Client: Which surface of the target does this minibinder cover?

Consultant: Its two helices lie across a largely hydrophobic patch of strands and a neighbouring helix, edged by polar residues, on the CRISPR-associated endoribonuclease Cas2 from the TACK group. Structures and rankings alike are computed, not measured.

Client: The target is: MFSVFYLRTLVFYDLSDDKRRSRLRDHLRSYGLRRIQYSGFIGDINPHDRHLLAIEVRKFIREERESVYIVPLCNRCVRLCKIISAKPVSIVEESEVEVV

The starting binder is: NPYEGLSPDEAYDKLNRMLAEMEEIYRRETRRYLLEMFKLQAQMAEVEASEDMDEAELARLELEFAQTLVAMLTFMTDMEEEAAAINAAAQ

Computed backbone of the complex, before any changes:
């Protein structure tokens, strides 16, 4: 069972339409997520917003082969990724996004 | 030069086939990694919920998850760079 304390969240998508991908990216940015890969976003979102996001992304999916993956990460897994990586990757680096 | 001796139309056709093949591999392997990650998260949740939580087993699963995640991200980056190189070579 995943802890409700998981704020760090990855979102990957596999959509076939350019316009729908662009609209999904704008939607993810509205949650404060930032792009880290061609089809991947990361950020800290609370569990309530993550639940809402999971519901909302369904309307971007139009074909059976399309998908949106939402992956909560625990802090220990993020730390392990930093240790394993030979070079820093965007998802394992300490975020420059901070409250100031 | 993978396009040597080809007409412009033939070169565009070869480019499109190469990129389509790469896209298929990218989608298939990324999905495989993600499904394995969800499977590992389910296993971690099961261990955490047990009354006799095995901390060593949990740590082992967390490491495997992190290794899978890093492998997926490395694969995605490598494929994106290869696709960019193919597009650059076709100019």
């Amino acid at each position: 069972m995943f802890s409700v304390f998981y704020l760090r969240t990855l979102v990957f998508y596999d959509l076939s339409d350019d316009k729908r991908r662009s609209r999904l990216r704008d939607h993810l940015r509205s949650y404060g997520l930032r792009r880290i890969q061609y089809s991947g976003f990361i950020g800290d979102i609370n569990p309530h917003d993550r639940h809402l996001l999971a519901i909302e992304v369904r309307k971007f999916i139009r074909e059976e082969r399309e998908s949106v993956y939402i992956v909560p990460l625990c802090n220990r897994c993020v730390r392990l990724c930093k240790i394993i990586s030979a070079k820093p990757v965007s998802i394992v680096e300490e975020s420059e996004v901070e409250v100031v | 030069n993978p396009y040597e001796g080809l007409s412009p139309d033939e070169a565009y056709d070869k480019l499109n086939r190469m990129l389509a093949e790469m896209e298929e591999i990218y989608r298939r392997e990324t999905r495989r990694y993600l499904l394995e990650m969800f499977k590992l998260q389910a296993q971690m949740a099961e261990v955490e919920a047990s009354e006799d939580m095995d901390e060593a087993e949990l740590a082992r699963l967390e490491l495997e998850f992190a290794q899978t995640l890093v492998a997926m991200l490395t694969f995605m980056t490598d494929m994106e760079e290869e696709a960019a190189a193919i597009n650059a070579a076709a100019q």

Each mutant is compared with the parent, the best design so far. What happens with methionine in place of binder Arg27 and phenylalanine in place of Val70?

Consultant: The mutant ranks lower. Methionine packs against target Asp14 and Tyr38 but loses arginine's salt bridge to Asp14. Phenylalanine reaches beyond target Cys81 and Ile84 to Ser85 and Val89, possibly crowding that site.

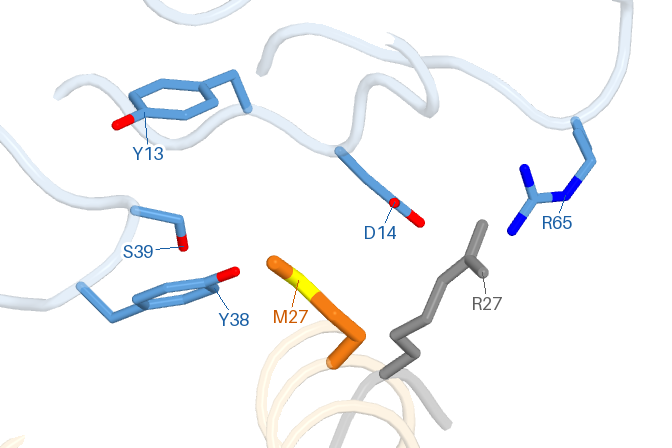
Methionine (orange) in place of Arg27 (gray), with target residues including Asp14 and Tyr38 in blue. In every panel, a dashed line is a polar contact in that particular model; a bond that most other predictions lack is treated as absent in the text.

Client: And valine in place of Ala42, with isoleucine in place of Leu58?

Consultant: These are expected to hurt. Neither position has much target contact, so the effect may be indirect: binder Phe38 loses its packing against target Tyr69 and Val71.

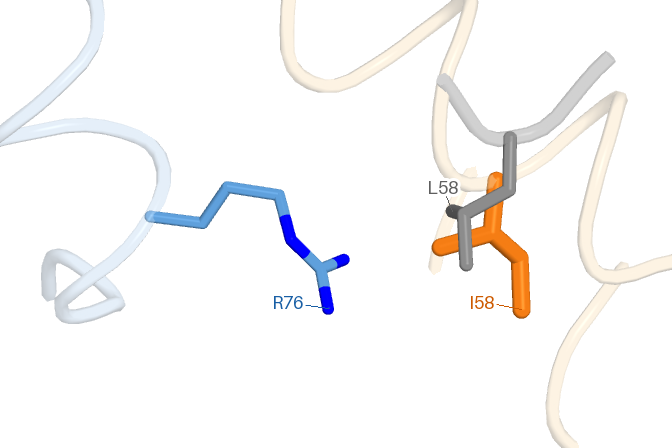
Isoleucine in place of Leu58, with target Arg76.

Client: Phenylalanine in place of Ala45 and valine in place of Glu80?

Consultant: The ranking is about level, so the parent stays. Position 45 loses target Met1, while valine still touches target Tyr38 without glutamate's hydrogen bond to its backbone. Both lost contacts seem dispensable.

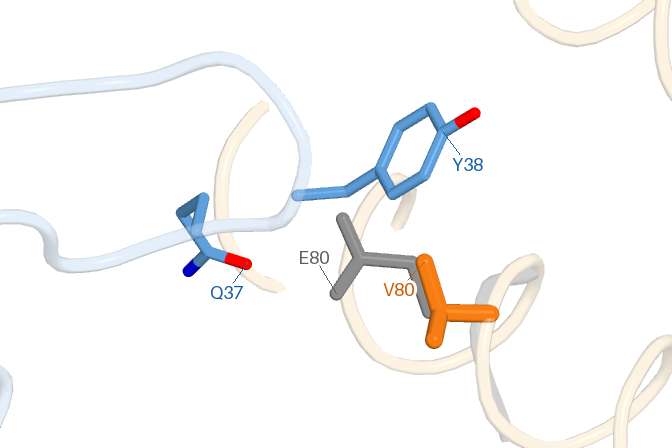
Valine in place of Glu80, with target Gln37 and Tyr38.

Client: Tyrosine in place of Glu62 and methionine in place of binder Leu73?

Consultant: This ranks far lower. Tyrosine gives up the salt bridge to target Arg76, and methionine leaves target Phe12 for Ile36, Gln37 and Val89. Either could be responsible.

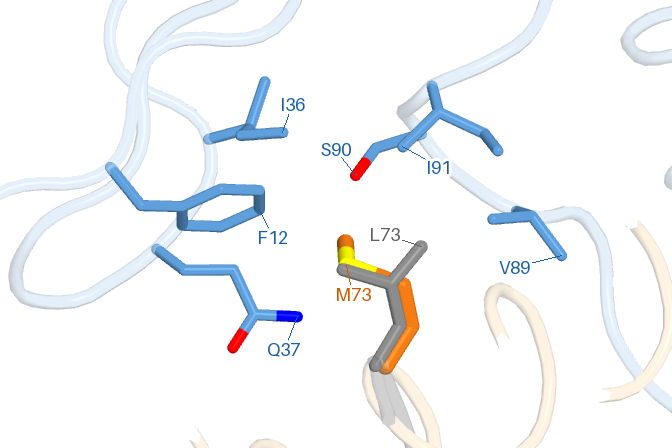
Methionine in place of binder Leu73, with target Phe12, Ile36 and Ile91.

Client: What about lysine in place of Arg27 and leucine in place of Ala66?

Consultant: They are expected to hurt badly, and the binder cannot be placed reliably. Alanine sits against target Leu80 and Cys81, where leucine may lack room, though lysine could contribute.

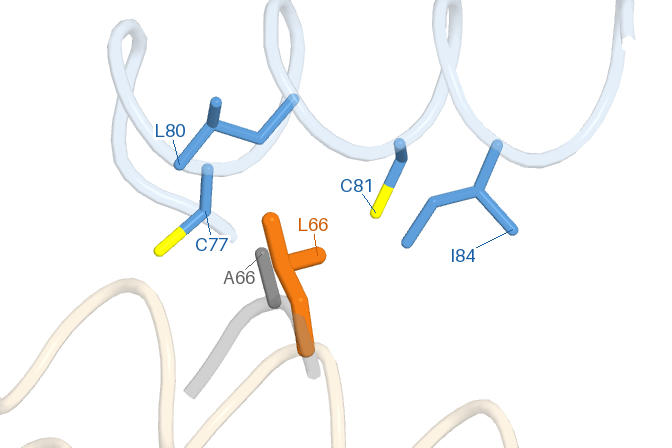
Leucine in place of Ala66, with target Leu80 and Cys81.

Client: Arginine in place of Glu62 and methionine in place of Glu80?

Consultant: The pair ranks far lower, with no dependable structure. The parent's Glu62 pairs with target Arg76, so repulsion between arginines is a plausible cause.

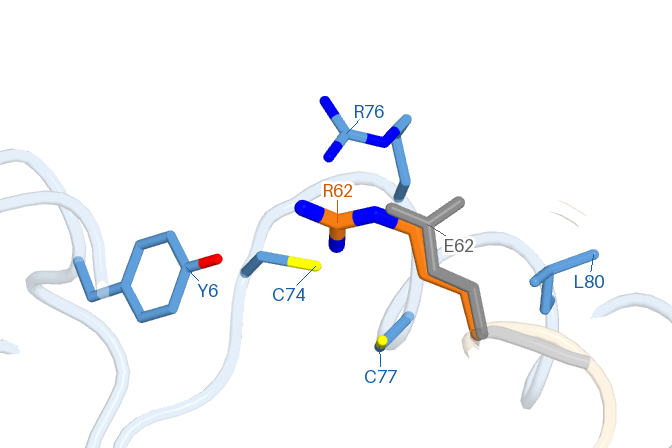
Arginine in place of Glu62, overlaid on the parent's pose, with target Arg76 and Cys77.

Client: Tyrosine in place of Ala45, phenylalanine in place of both Glu48 and binder Leu73, and aspartate in place of Glu62?

Consultant: Together they rank far lower. Aspartate keeps the salt bridge to target Arg76 but loses Cys77. Binder Phe73 trades target Phe12 for Leu10, Ile36 and Gln37, perhaps unsettling the central packing.

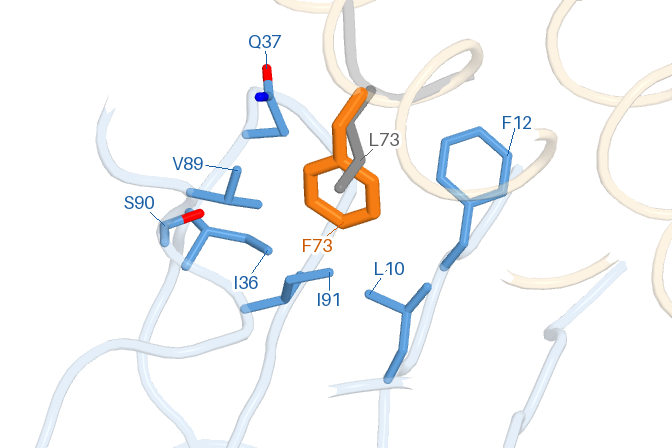
Phenylalanine in place of binder Leu73, with target Leu10, Phe12 and Ile36.

Client: Glutamine in place of Met76 and phenylalanine in place of Glu80?

Consultant: The result is roughly a tie, and the parent stays. Glutamine keeps target Phe12 but loses Gln37, and phenylalanine finds no lasting contact. Again, binder Glu80 looks replaceable.

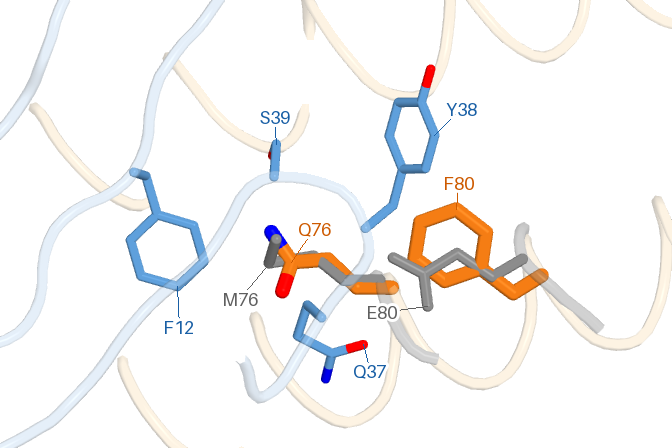
Glutamine in place of Met76 and phenylalanine in place of Glu80, with target Phe12, Gln37 and Tyr38.

Client: Phenylalanine in place of Arg27 and glutamine in place of Glu62?

Consultant: This ranks higher and becomes the parent, despite losing both residues' salt bridges. The ring lies against target Asp14, Tyr38 and Ser39, and a positive charge near target Arg65 disappears. Glutamine still rests on target Arg76 and Cys77. Packing may matter more here than charge pairing.

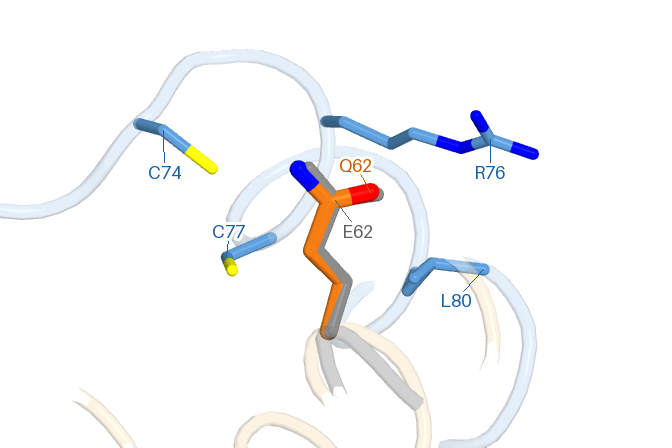
Glutamine in place of Glu62, with target Arg76 and Cys77.

Client: Glutamine in place of Thr30, glutamate in place of both Leu63 and Ala88, and arginine in place of Asn87?

Consultant: They are expected to help, and all carry forward. The longer glutamine hydrogen-bonds to target Ser39, where threonine has no stable contact, making it the likeliest contributor. Position 63 mostly withdraws from target Leu80, while 87 and 88 stay off the interface.

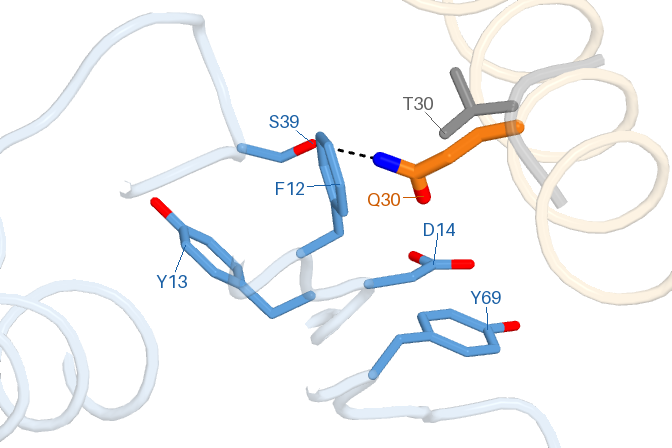
Glutamine in place of Thr30, with target Phe12, Tyr13 and Ser39.

Client: Glutamine in place of Ala59 and tryptophan in place of Met72?

Consultant: That mutant ranks far lower. Glutamine gains packing against target Arg76. Tryptophan touches target Phe12 as methionine does, but binder Leu73 loses that same partner, perhaps displaced by the bulky ring.

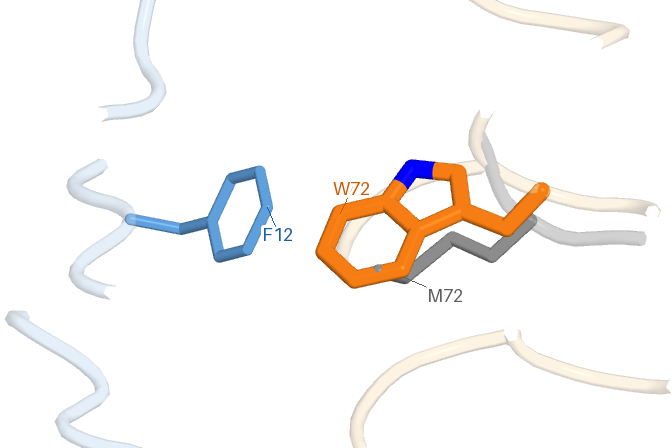
Tryptophan in place of Met72, with target Phe12.

Client: Tyrosine in place of Glu23 and histidine in place of Met76?

Consultant: These rank higher, giving a new parent. Tyrosine packs against target Tyr38, which glutamate only grazes. Histidine keeps methionine's contacts with target Phe12 and Gln37 and adds a hydrogen bond to Gln37. Binder Gln30 also gains one to the backbone of target Tyr13. Either mutation may account for the gain.

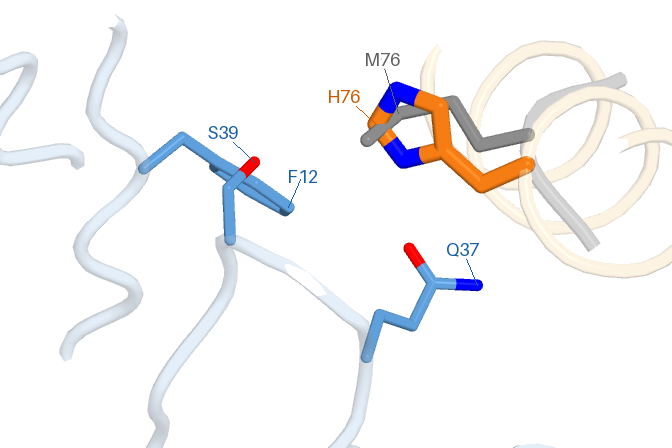
Histidine in place of Met76, with target Phe12 and Gln37.

Client: Glutamine in place of Ala45, methionine in place of Glu48, tyrosine in place of Leu69 and phenylalanine in place of binder Leu73?

Consultant: The set is expected to hurt greatly, leaving the binder's position uncertain. The parent's leucines fit among target Leu10, Phe12, Cys81 and Ile91, where larger rings probably lack space.

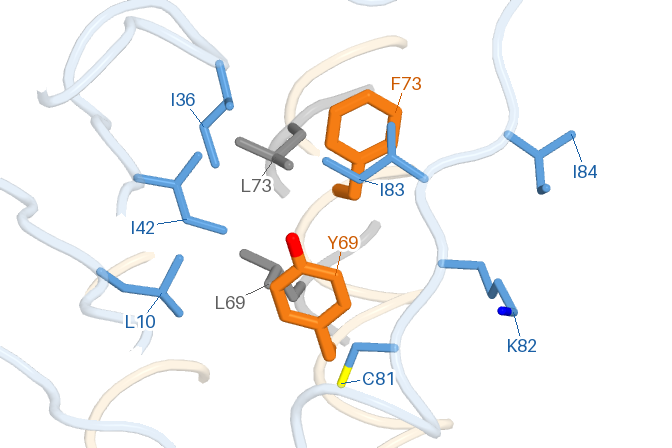
Tyrosine in place of Leu69 and phenylalanine in place of binder Leu73, with target Leu10, Ile36 and Cys81.

Client: Arginine in place of both Glu63 and Phe65?

Consultant: It ranks far lower, without a trustworthy complex. Binder Phe65 covers target Val71, Leu73 and Cys77, and burying a charge on that nonpolar patch is probably costly.

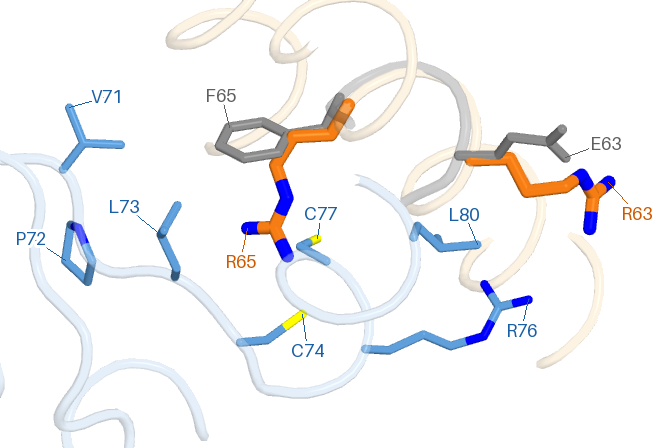
Arginine in place of Glu63 and Phe65, overlaid on the parent's pose, with target Val71, Leu73 and Arg76.

Client: Arginine in place of Phe27 and alanine in place of Phe38?

Consultant: These are expected to hurt considerably. Arginine regains the salt bridge to target Asp14 but loses Tyr38 and Ser39, and the small alanine no longer reaches target Tyr69 and Val71. The charge pair apparently cannot offset the lost packing.

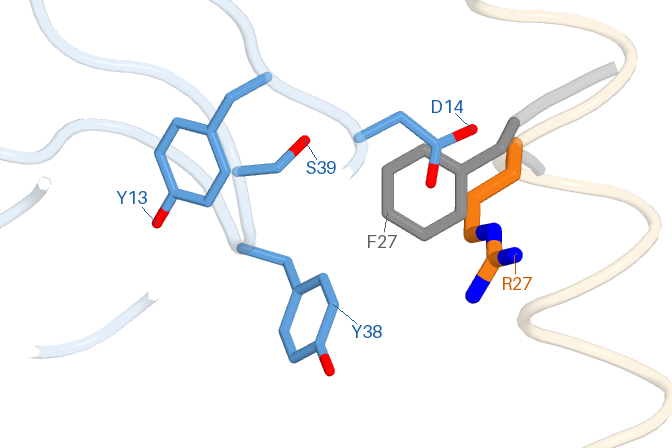
Arginine in place of Phe27, with target Asp14 and Tyr38.

Client: Aspartate in place of Phe27 and Phe65, with asparagine in place of Gln67 and Leu69?

Consultant: This ranks far lower, and no reliable arrangement emerges. Short polar side chains presumably strip away hydrophobic packing, and binder Asp27 may repel target Asp14.

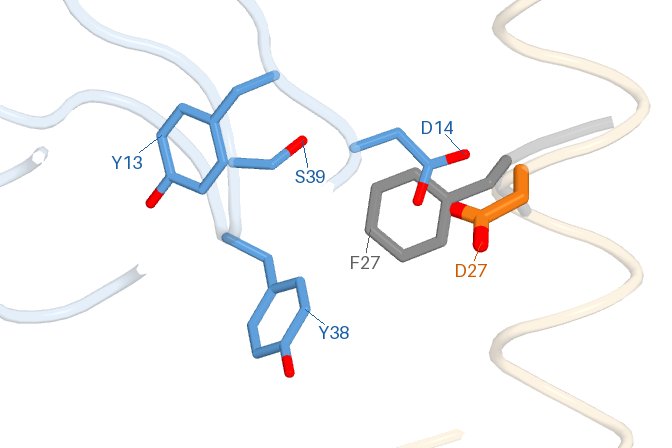
Aspartate in place of Phe27, overlaid on the parent's pose, with target Asp14 and Tyr38.

Client: Aspartate in place of Tyr26, isoleucine in place of Ala45, proline in place of Glu48 and arginine in place of Ala59?

Consultant: The mutant ranks far lower, with its placement unresolved. The parent's sparse contacts here explain little. Proline may disrupt the binder's first helix, or arginine may repel target Arg76.

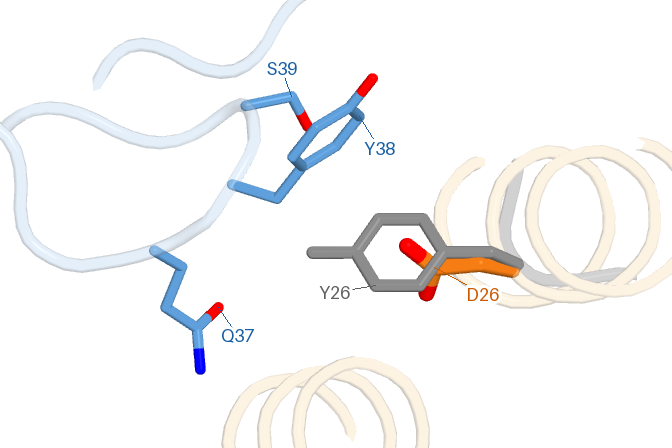
Aspartate in place of Tyr26, overlaid on the parent's pose, with target Gln37, Tyr38 and Ser39.

Client: Leucine in place of Phe27, tyrosine in place of Arg31, methionine in place of Leu34 and lysine in place of Gln62?

Consultant: They are expected to hurt severely, and the new contacts are uncertain. In the parent, Arg31 hydrogen-bonds to target Tyr69, Leu34 packs against it, and Gln62 hydrogen-bonds to target Arg76. All may be disturbed, with lysine bringing like charges together.

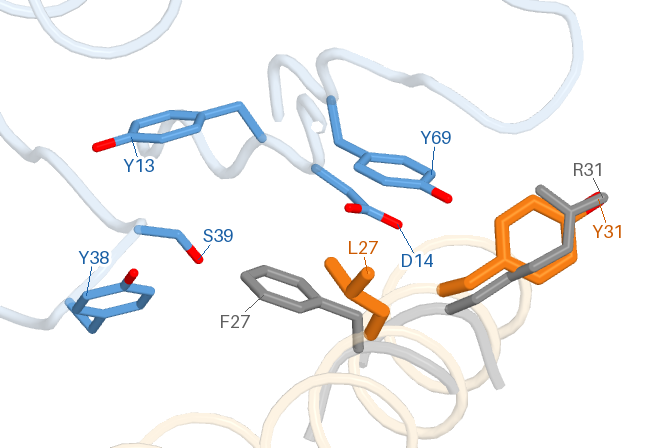
Leucine in place of Phe27 and tyrosine in place of Arg31, overlaid on the parent's pose, with target Asp14 and Tyr69.

Client: Which design ranks highest overall?

Consultant: The parent carrying Tyr23, Phe27, Gln30, Gln62, Glu63, His76, Arg87 and Glu88, which ranks far higher than the start: NPYEGLSPDEAYDKLNRMLAEMYEIYFREQRRYLLEMFKLQAQMAEVEASEDMDEAELARLQEEFAQTLVAMLTFHTDMEEEAAAIREAAQ

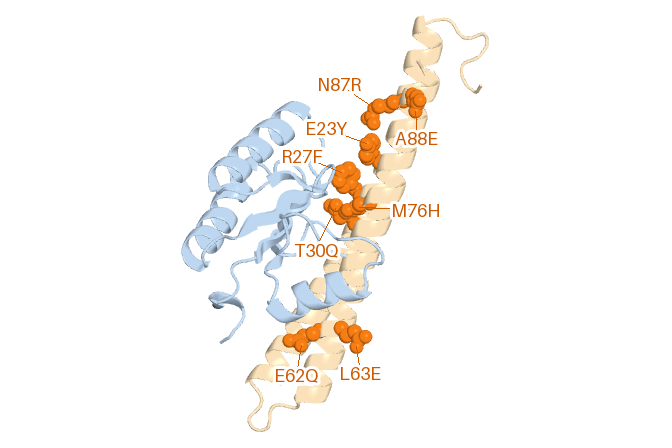
The final complex, with the target pale blue, the binder pale orange and changed side chains as orange spheres.

Client: So what does this target want from a binder?

Consultant: The predictions favor a closely fitted hydrophobic centre. Binder Leu34 and Phe38 cover target Tyr69, while binder Phe65, Leu69, Met72 and Leu73 cover the patch around target Leu10, Phe12, Leu73 and Ile91. The binder's small Ala66 and Val70 meet the target helix at Cys81.

At the rim, they favor aromatics at binder positions 23 and 27 against target Tyr38, and hydrogen-bonding side chains at 30, 62 and 76 for target Ser39, Arg76 and Gln37, respectively. Binder positions 45 and 80 appear more tolerant.

Since the mutations come in groups, individual roles are inferences. Still, the predictions argue against enlarging the central side chains, replacing them with small or polar ones, putting proline in a helix, or placing positive charge beside target Arg76.